# Tuning a minibinder against bacterial acylphosphatase

A tryptophan sits on a helix of bacterial acylphosphatase, beside an arginine and just past a glycine-containing loop. This is the site our helical minibinder faces. All structures and binding outcomes here come from computation, not experiment.

Target sequence: MVIRRRVVISGLVQGVAFRWYTRSKARELGLLGWVRNLANGRVEATFEGEEQNVYKMIEWCRRGPSHSRVEDLKIYEESPTGEFSDFEIRHTGGTLW

Starting binder: QLENLSPEKRFSAVDYLEDAILYRAFEQGNFEEAIKESRKLLELLKKGELTEEKVEKIFGKYISKKAFKEAWKEFKKFVKKLKSQ

Backbone model:
Amino acid sequence: MVIRRRVVISGLVQGVAFRWYTRSKARELGLLGWVRNLANGRVEATFEGEEQNVYKMIEWCRRGPSHSRVEDLKIYEESPTGEFSDFEIRHTGGTLW
Amino acid sequence: QLENLSPEKRFSAVDYLEDAILYRAFEQGNFEEAIKESRKLLELLKKGELTEEKVEKIFGKYISKKAFKEAWKEFKKFVKKLKSQ
Repeated sequence: MVIRRRVVISGLVQGVAFRWYTRSKARELGLLGWVRNLANGRVEATFEGEEQNVYKMIEWCRRGPSHSRVEDLKIYEESPTGEFSDFEIRHTGGTLW
Repeated sequence: QLENLSPEKRFSAVDYLEDAILYRAFEQGNFEEAIKESRKLLELLKKGELTEEKVEKIFGKYISKKAFKEAWKEFKKFVKKLKSQ
């Protein structure tokens, strides 16, 4: 079953390559969507794909990469749209990588 | 150069610069070392001190001078794109 979840992650999560590791793991799990840094110091991501793999992705996010400390993770349920063709790191004005 | 952008766009520009540098650090085998310096970009932005010279001083030992100039050029193009929106 395909599901979509948006997560907002708080803690020591910027400046530790959280977005880069998130993209790598999401692609490994066959998930689509995006990840971005928020100006308030949090990380936000959307994961769309096979339900079991979306939950594996979220559990990975709770641990985070080696130099991070995840202090909180909020999950928001959204309807899958099929709009994504890849998993990307986002910025305002688009991504070149 | 960044002063005419909204706070959200300034933050997005610094994120873009970080990614442009880290991509090249990854290609040159210095990703883990460069990551440790990533927070300094936001610190420079907050101080109004985000300049090519200061960013190169921080990251120049992790990527070649050519790679740094390419990353900075891409960053300037991204900032120009943000200003046109």

Each trial mutates the binder and is compared with the best design so far.

## Trial 1

Q: On the binder's second helix, I35 rests against target V16 and A17, while L42 has no steady contact. Do I35A and L42Y improve or worsen predicted binding?

A: They improve it, and both are kept. A35 only grazes the loop, Y42 lies against target G15, and binder R39 gains a backbone hydrogen bond to that glycine. Less bulk at 35 may let the helix settle closer, but neither mutation is tested alone.

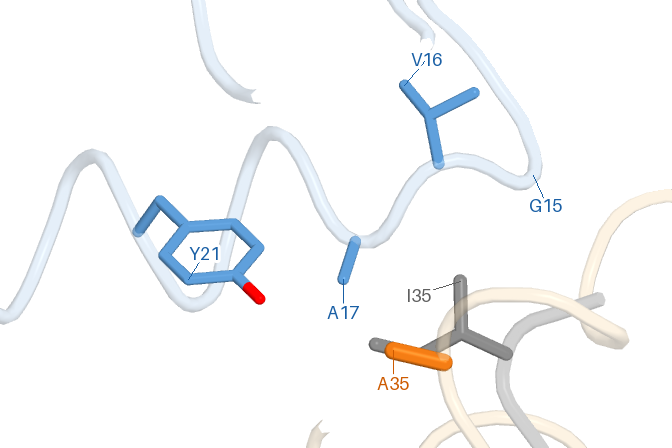
I35A near target G15, V16 and A17, with the old side chain gray, the new one orange and the target blue. Throughout, dashed lines are the polar contacts of just the one model drawn; only those that persist from model to model count as bonds in the text.

## Trial 2

Q: D15, on the binder's first helix, salt-bridges target R19, hydrogen-bonds to N37 and touches H91. Does D15K reduce the predicted hold?

A: Yes, sharply, and it is dropped. No reliable binding arrangement emerges, probably because lysine brings positive charge up to the arginine.

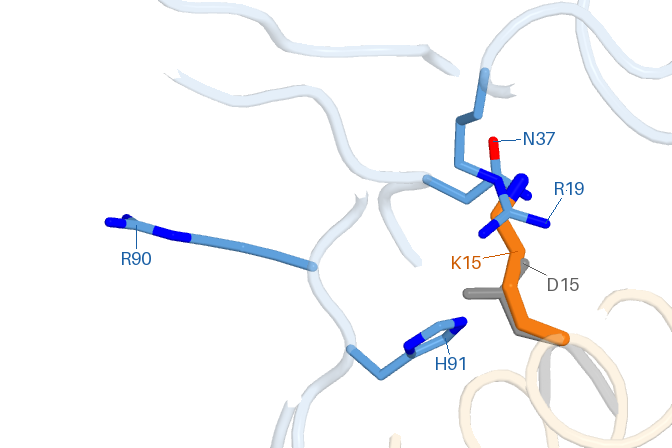
D15K laid onto the earlier design's pose, near target R19, N37 and H91.

## Trial 3

Q: Binder L22 and F31 flank target W20, and F31 also meets Y21. What would you expect from L22A with F31K?

A: Expect much weaker binding, so neither stays. The binder cannot be placed with confidence. Both mutations strip hydrophobic cover from the tryptophan, a likely cause.

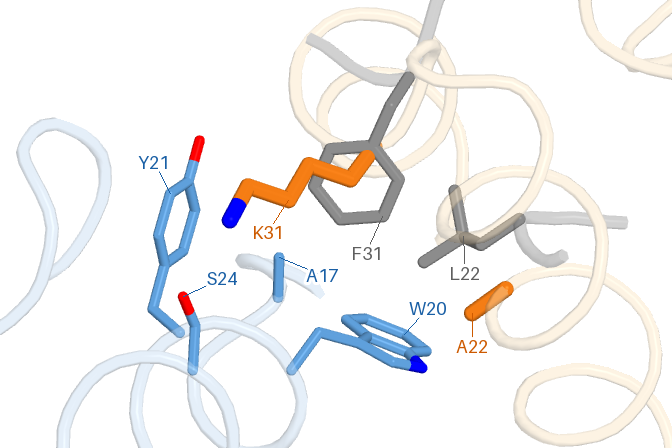
F31K and L22A near target W20 and Y21.

## Trial 4

Q: Binder L22 touches target W20, and binder Y42 touches G15. Do L22Q and Y42F help or hurt predicted binding?

A: They hurt it badly and are discarded. The model finds no dependable fit. A polar amide beside the tryptophan, the missing tyrosine hydroxyl, or both could be responsible.

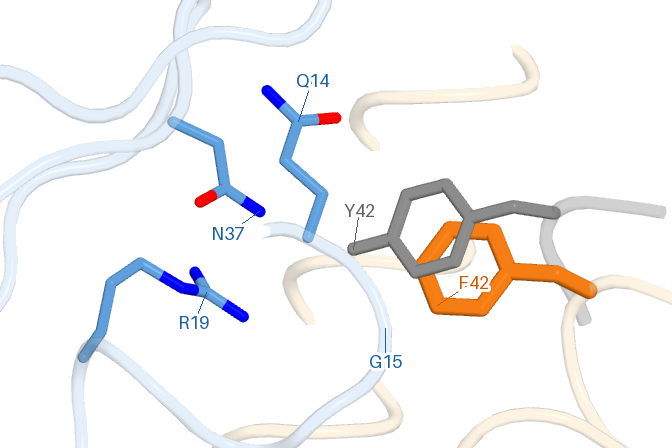
Y42F near target Q14, G15 and N37.

## Trial 5

Q: Binder E18 salt-bridges target R19, while E74, on the fourth helix, has no steady contact. Do E18R and E74K loosen the predicted grip?

A: Yes, greatly, so both go. The binder's placement becomes uncertain. Arginine facing arginine is the natural suspect, although E74K may contribute.

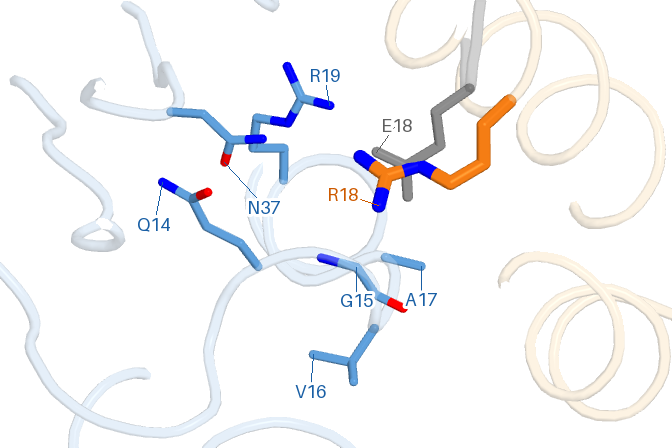
E18R near target G15, R19 and N37.

## Trial 6

Q: Binder Y16 leans on target L96 and W97, and binder E18 pairs with R19. What would you expect from Y16F with E18Q?

A: Expect weaker binding; neither is kept. F16 just brushes target H91, and Q18 only skims G15, R19 and N37. Losing the salt bridge or the contact with the target's tail could explain it.

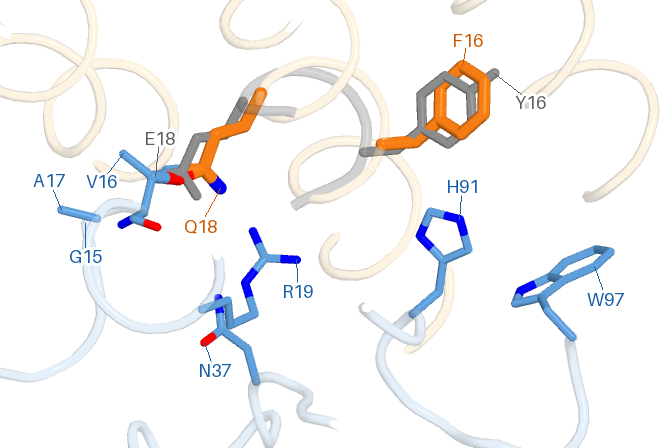
E18Q and Y16F near target R19, H91 and W97.

## Trial 7

Q: F11, on the binder's first helix, lies against target Q14, N37, L38 and A39. Does F11Q improve or worsen predicted binding?

A: It improves it greatly and is carried forward. Q11 keeps the contacts with N37, L38 and A39 and hydrogen-bonds to Q14, suggesting that an amide suits this partly polar patch. The gain comes even though binder D15's salt bridge to target R19 becomes a simple contact.

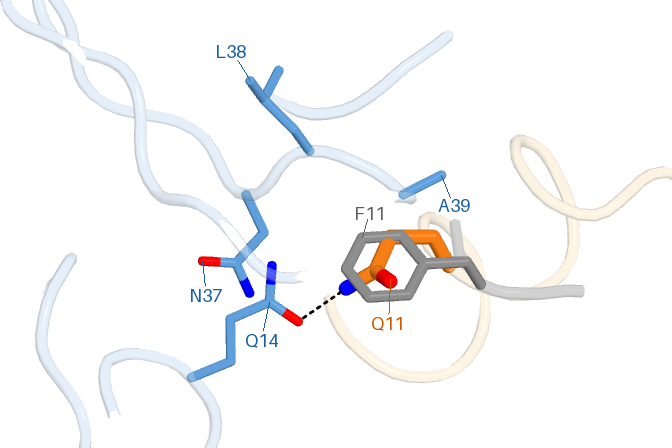
F11Q near target Q14, N37, L38 and A39.

## Trial 8

Q: Binder F31 meets target W20 and Y21, while binder Y42 touches G15 and now hydrogen-bonds to N37. Do F31W and Y42E reduce the predicted hold?

A: Yes, severely, and both are dropped. No trustworthy complex results. Tryptophan may crowd the target's rings, or glutamate may fail to cover the loop.

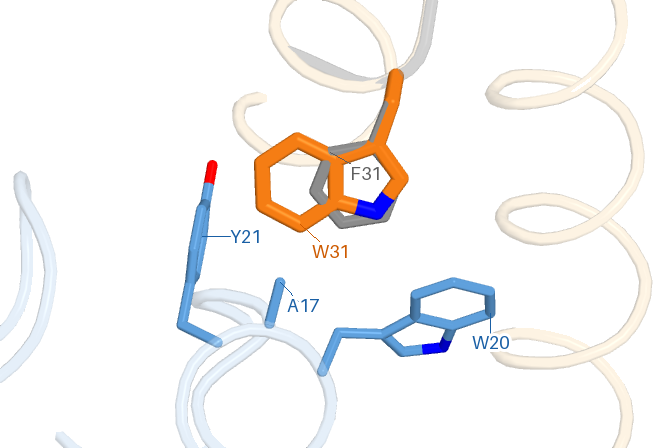
F31W laid onto the earlier design's pose, near target W20 and Y21.

## Trial 9

Q: Binder Y42 links target G15 and N37. What would you expect from Y42M alone?

A: Expect far weaker binding, so tyrosine stays. M42 makes no lasting contact, and binder Q11 loses its hold on target Q14 and L38. A flat ring with a hydroxyl seems to brace this region in a way flexible methionine cannot.

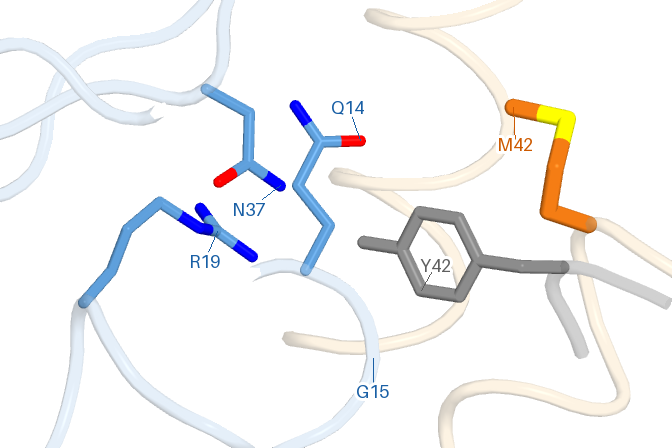
Y42M near target Q14, G15 and N37.

## Trial 10

Q: S38, on the binder's second helix, sits against target G15. Does S38N help or hurt predicted binding?

A: It hurts it badly and is discarded. The asparagine still touches G15, but binder R39 no longer lies against that glycine. This small change does not readily explain so large a drop.

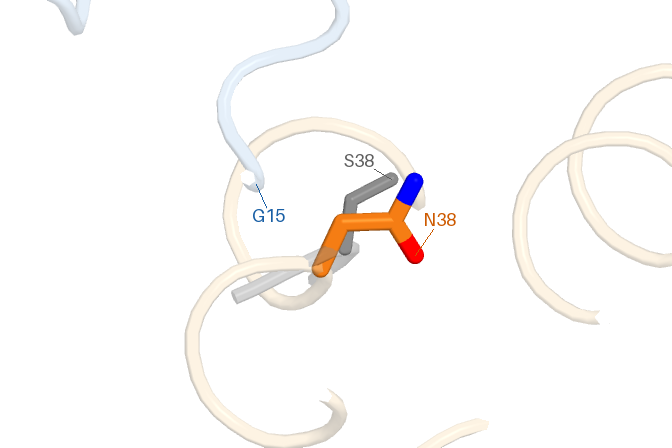
S38N beside target G15.

## Trial 11

Q: Binder S38 touches target G15, while G60, on the third helix, has no steady contact. Do S38M and G60S loosen the predicted grip?

A: No, it becomes firmer, and both are kept. M38 rests on G15, and binder R39 gains contact with target V16. Methionine may fit the loop better than serine or asparagine. S60 makes no steady contact but could stiffen its helix, so the credit cannot be assigned.

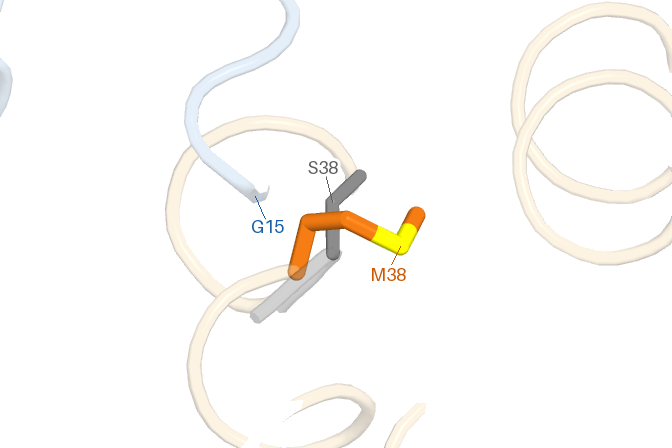
S38M beside target G15.

## Trial 12

Q: Binder F31 contacts target W20 and Y21, and binder A35 grazes G15, A17 and Y21. What would you expect from F31V with A35E?

A: Expect much weaker binding; both are dropped. The model cannot settle on a placement. Valine may be too short to reach the rings, and glutamate may put charge into a tight space.

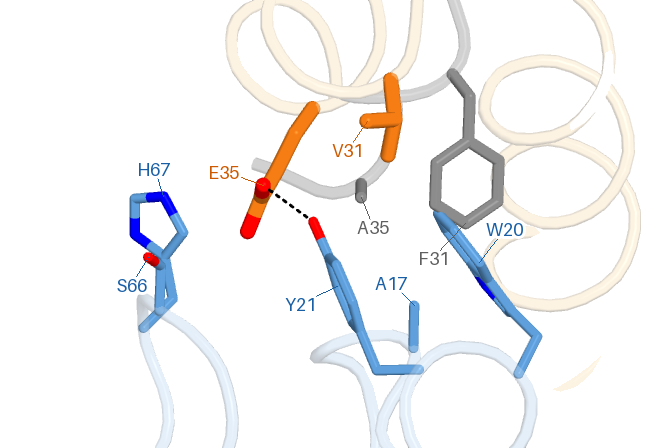
A35E and F31V near target A17, W20 and Y21.

## Trial 13

Q: Binder Y23 lies against target W20, and binder E32 touches and hydrogen-bonds to Y21. Do Y23K and E32D improve or worsen predicted binding?

A: Neither; the pair looks neutral and is not adopted. D32 keeps the hydrogen bond, K23 only brushes W20, and binder D19 and A20 lose contact with target W97. The lost contacts appear dispensable here.

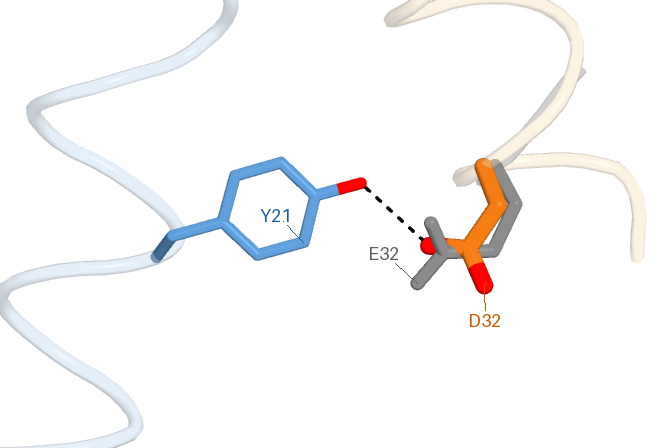
E32D beside target Y21.

## Trial 14

Q: Binder E32 bonds to target Y21, while K76, on the fourth helix, has no steady contact. Do E32D and K76E reduce the predicted hold?

A: No, it is about the same, and neither is kept. D32 retains the bond, and E76 stays clear of the target. Binder F31 gains target A17, perhaps offsetting contacts lost at W20 and V16.

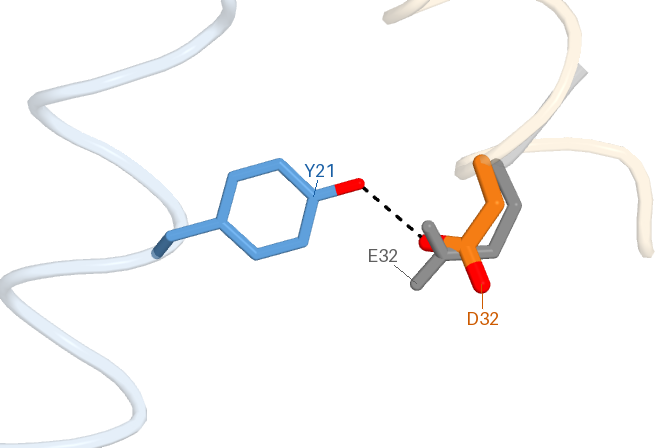
E32D beside target Y21.

## Trial 15

Q: Binder E32 both leans on and bonds to target Y21. What would you expect from E32D alone?

A: Expect roughly unchanged binding, so E32 remains. Aspartate leans less on the ring but keeps the hydrogen bond, and binder F31 again reaches target A17. Either acid seems to serve.

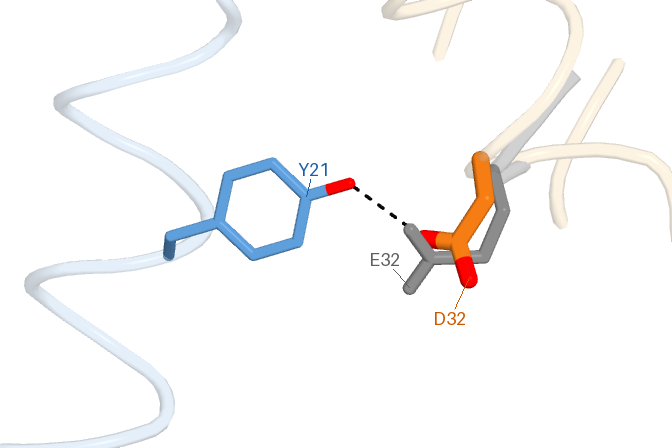
E32D beside target Y21.

## Trial 16

Q: Binder E18 salt-bridges target R19, and binder Y42 covers Q14 and G15. Do E18K and Y42L help or hurt predicted binding?

A: They hurt it badly and are discarded. The binder takes a different position, with neither new residue in steady contact. Charge repulsion and loss of the ring are both plausible causes.

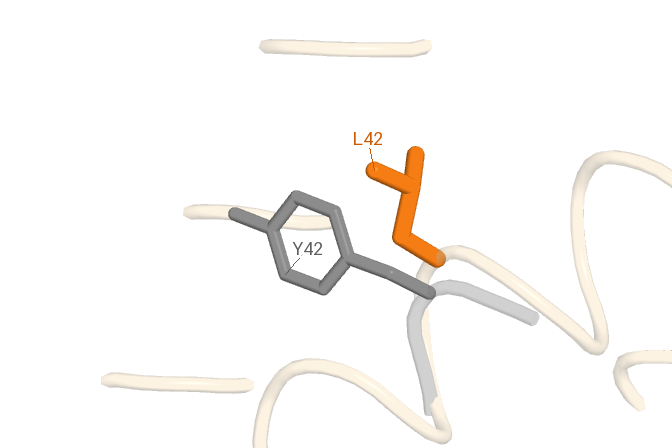
Y42L with the old binder laid onto the new pose and no target residue close enough to draw.

## Trial 17

Q: F26, on the binder's first helix, has no steady target contact. Does F26K loosen the predicted grip?

A: No, it is essentially unaffected, and the best design so far stands. K26 skims target W20, while binder D15 loses H91 and binder R39 loses some loop contact. Position 26 probably lies far enough out to tolerate charge.

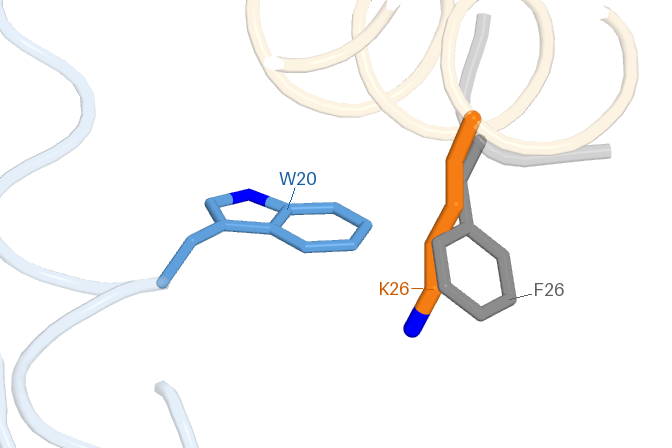
F26K near target W20.

## Trial 18

Q: Binder D15 touches target R19, N37 and H91 and hydrogen-bonds to N37. What would you expect from D15Q?

A: Expect far weaker binding, so aspartate stays. Q15 keeps the hydrogen bond but loses H91, while binder Q11 and Y42 lose contact with target N37 and Q14, respectively. Together with D15K, this suggests that a short, negative side chain matters here.

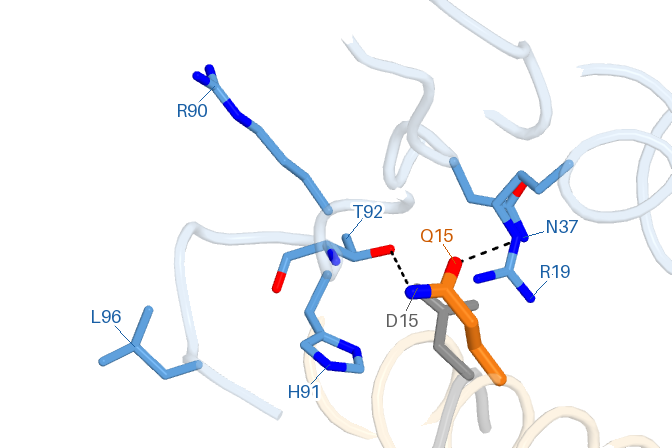
D15Q near target R19, N37 and H91.

## The best design

The overall best comes from trial 11 and carries F11Q, I35A, S38M, L42Y and G60S. It is predicted to bind far better than the starting binder, with a confidently modelled interface.

Final binder: QLENLSPEKRQSAVDYLEDAILYRAFEQGNFEEAAKEMRKLYELLKKGELTEEKVEKIFSKYISKKAFKEAWKEFKKFVKKLKSQ

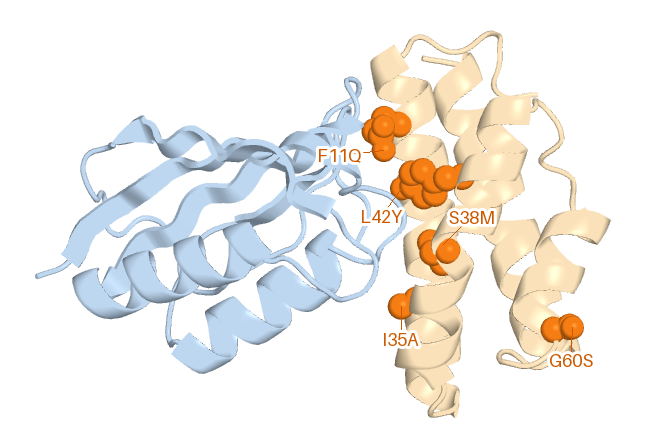
The final complex, with the target pale blue, the binder pale orange and side chains that differ from the start as orange spheres.

## What this target wants

Around target R19, the predictions favor acids: binder D15 sits by the arginine and bonds to N37, while E18 and D19 form salt bridges. D19, never mutated, also bonds to target W20 and H91. Nearby, they favor glutamine over phenylalanine at binder position 11, facing target Q14.

Target W20 appears to want hydrophobic cover from binder L22 and F31, although these were only changed in pairs of mutations. Target Y21 accepts either acid at binder position 32, and positions 23 and 26 tolerate lysine.

Along the target's Q14 to A17 loop, the predictions favor binder Y42, with A35 and M38 as parts of successful pairs and R39 bonding to the backbone.

They argue against positive or neutral replacements at binder positions 15 and 18, asparagine at 38, and giving up the tyrosine at 42.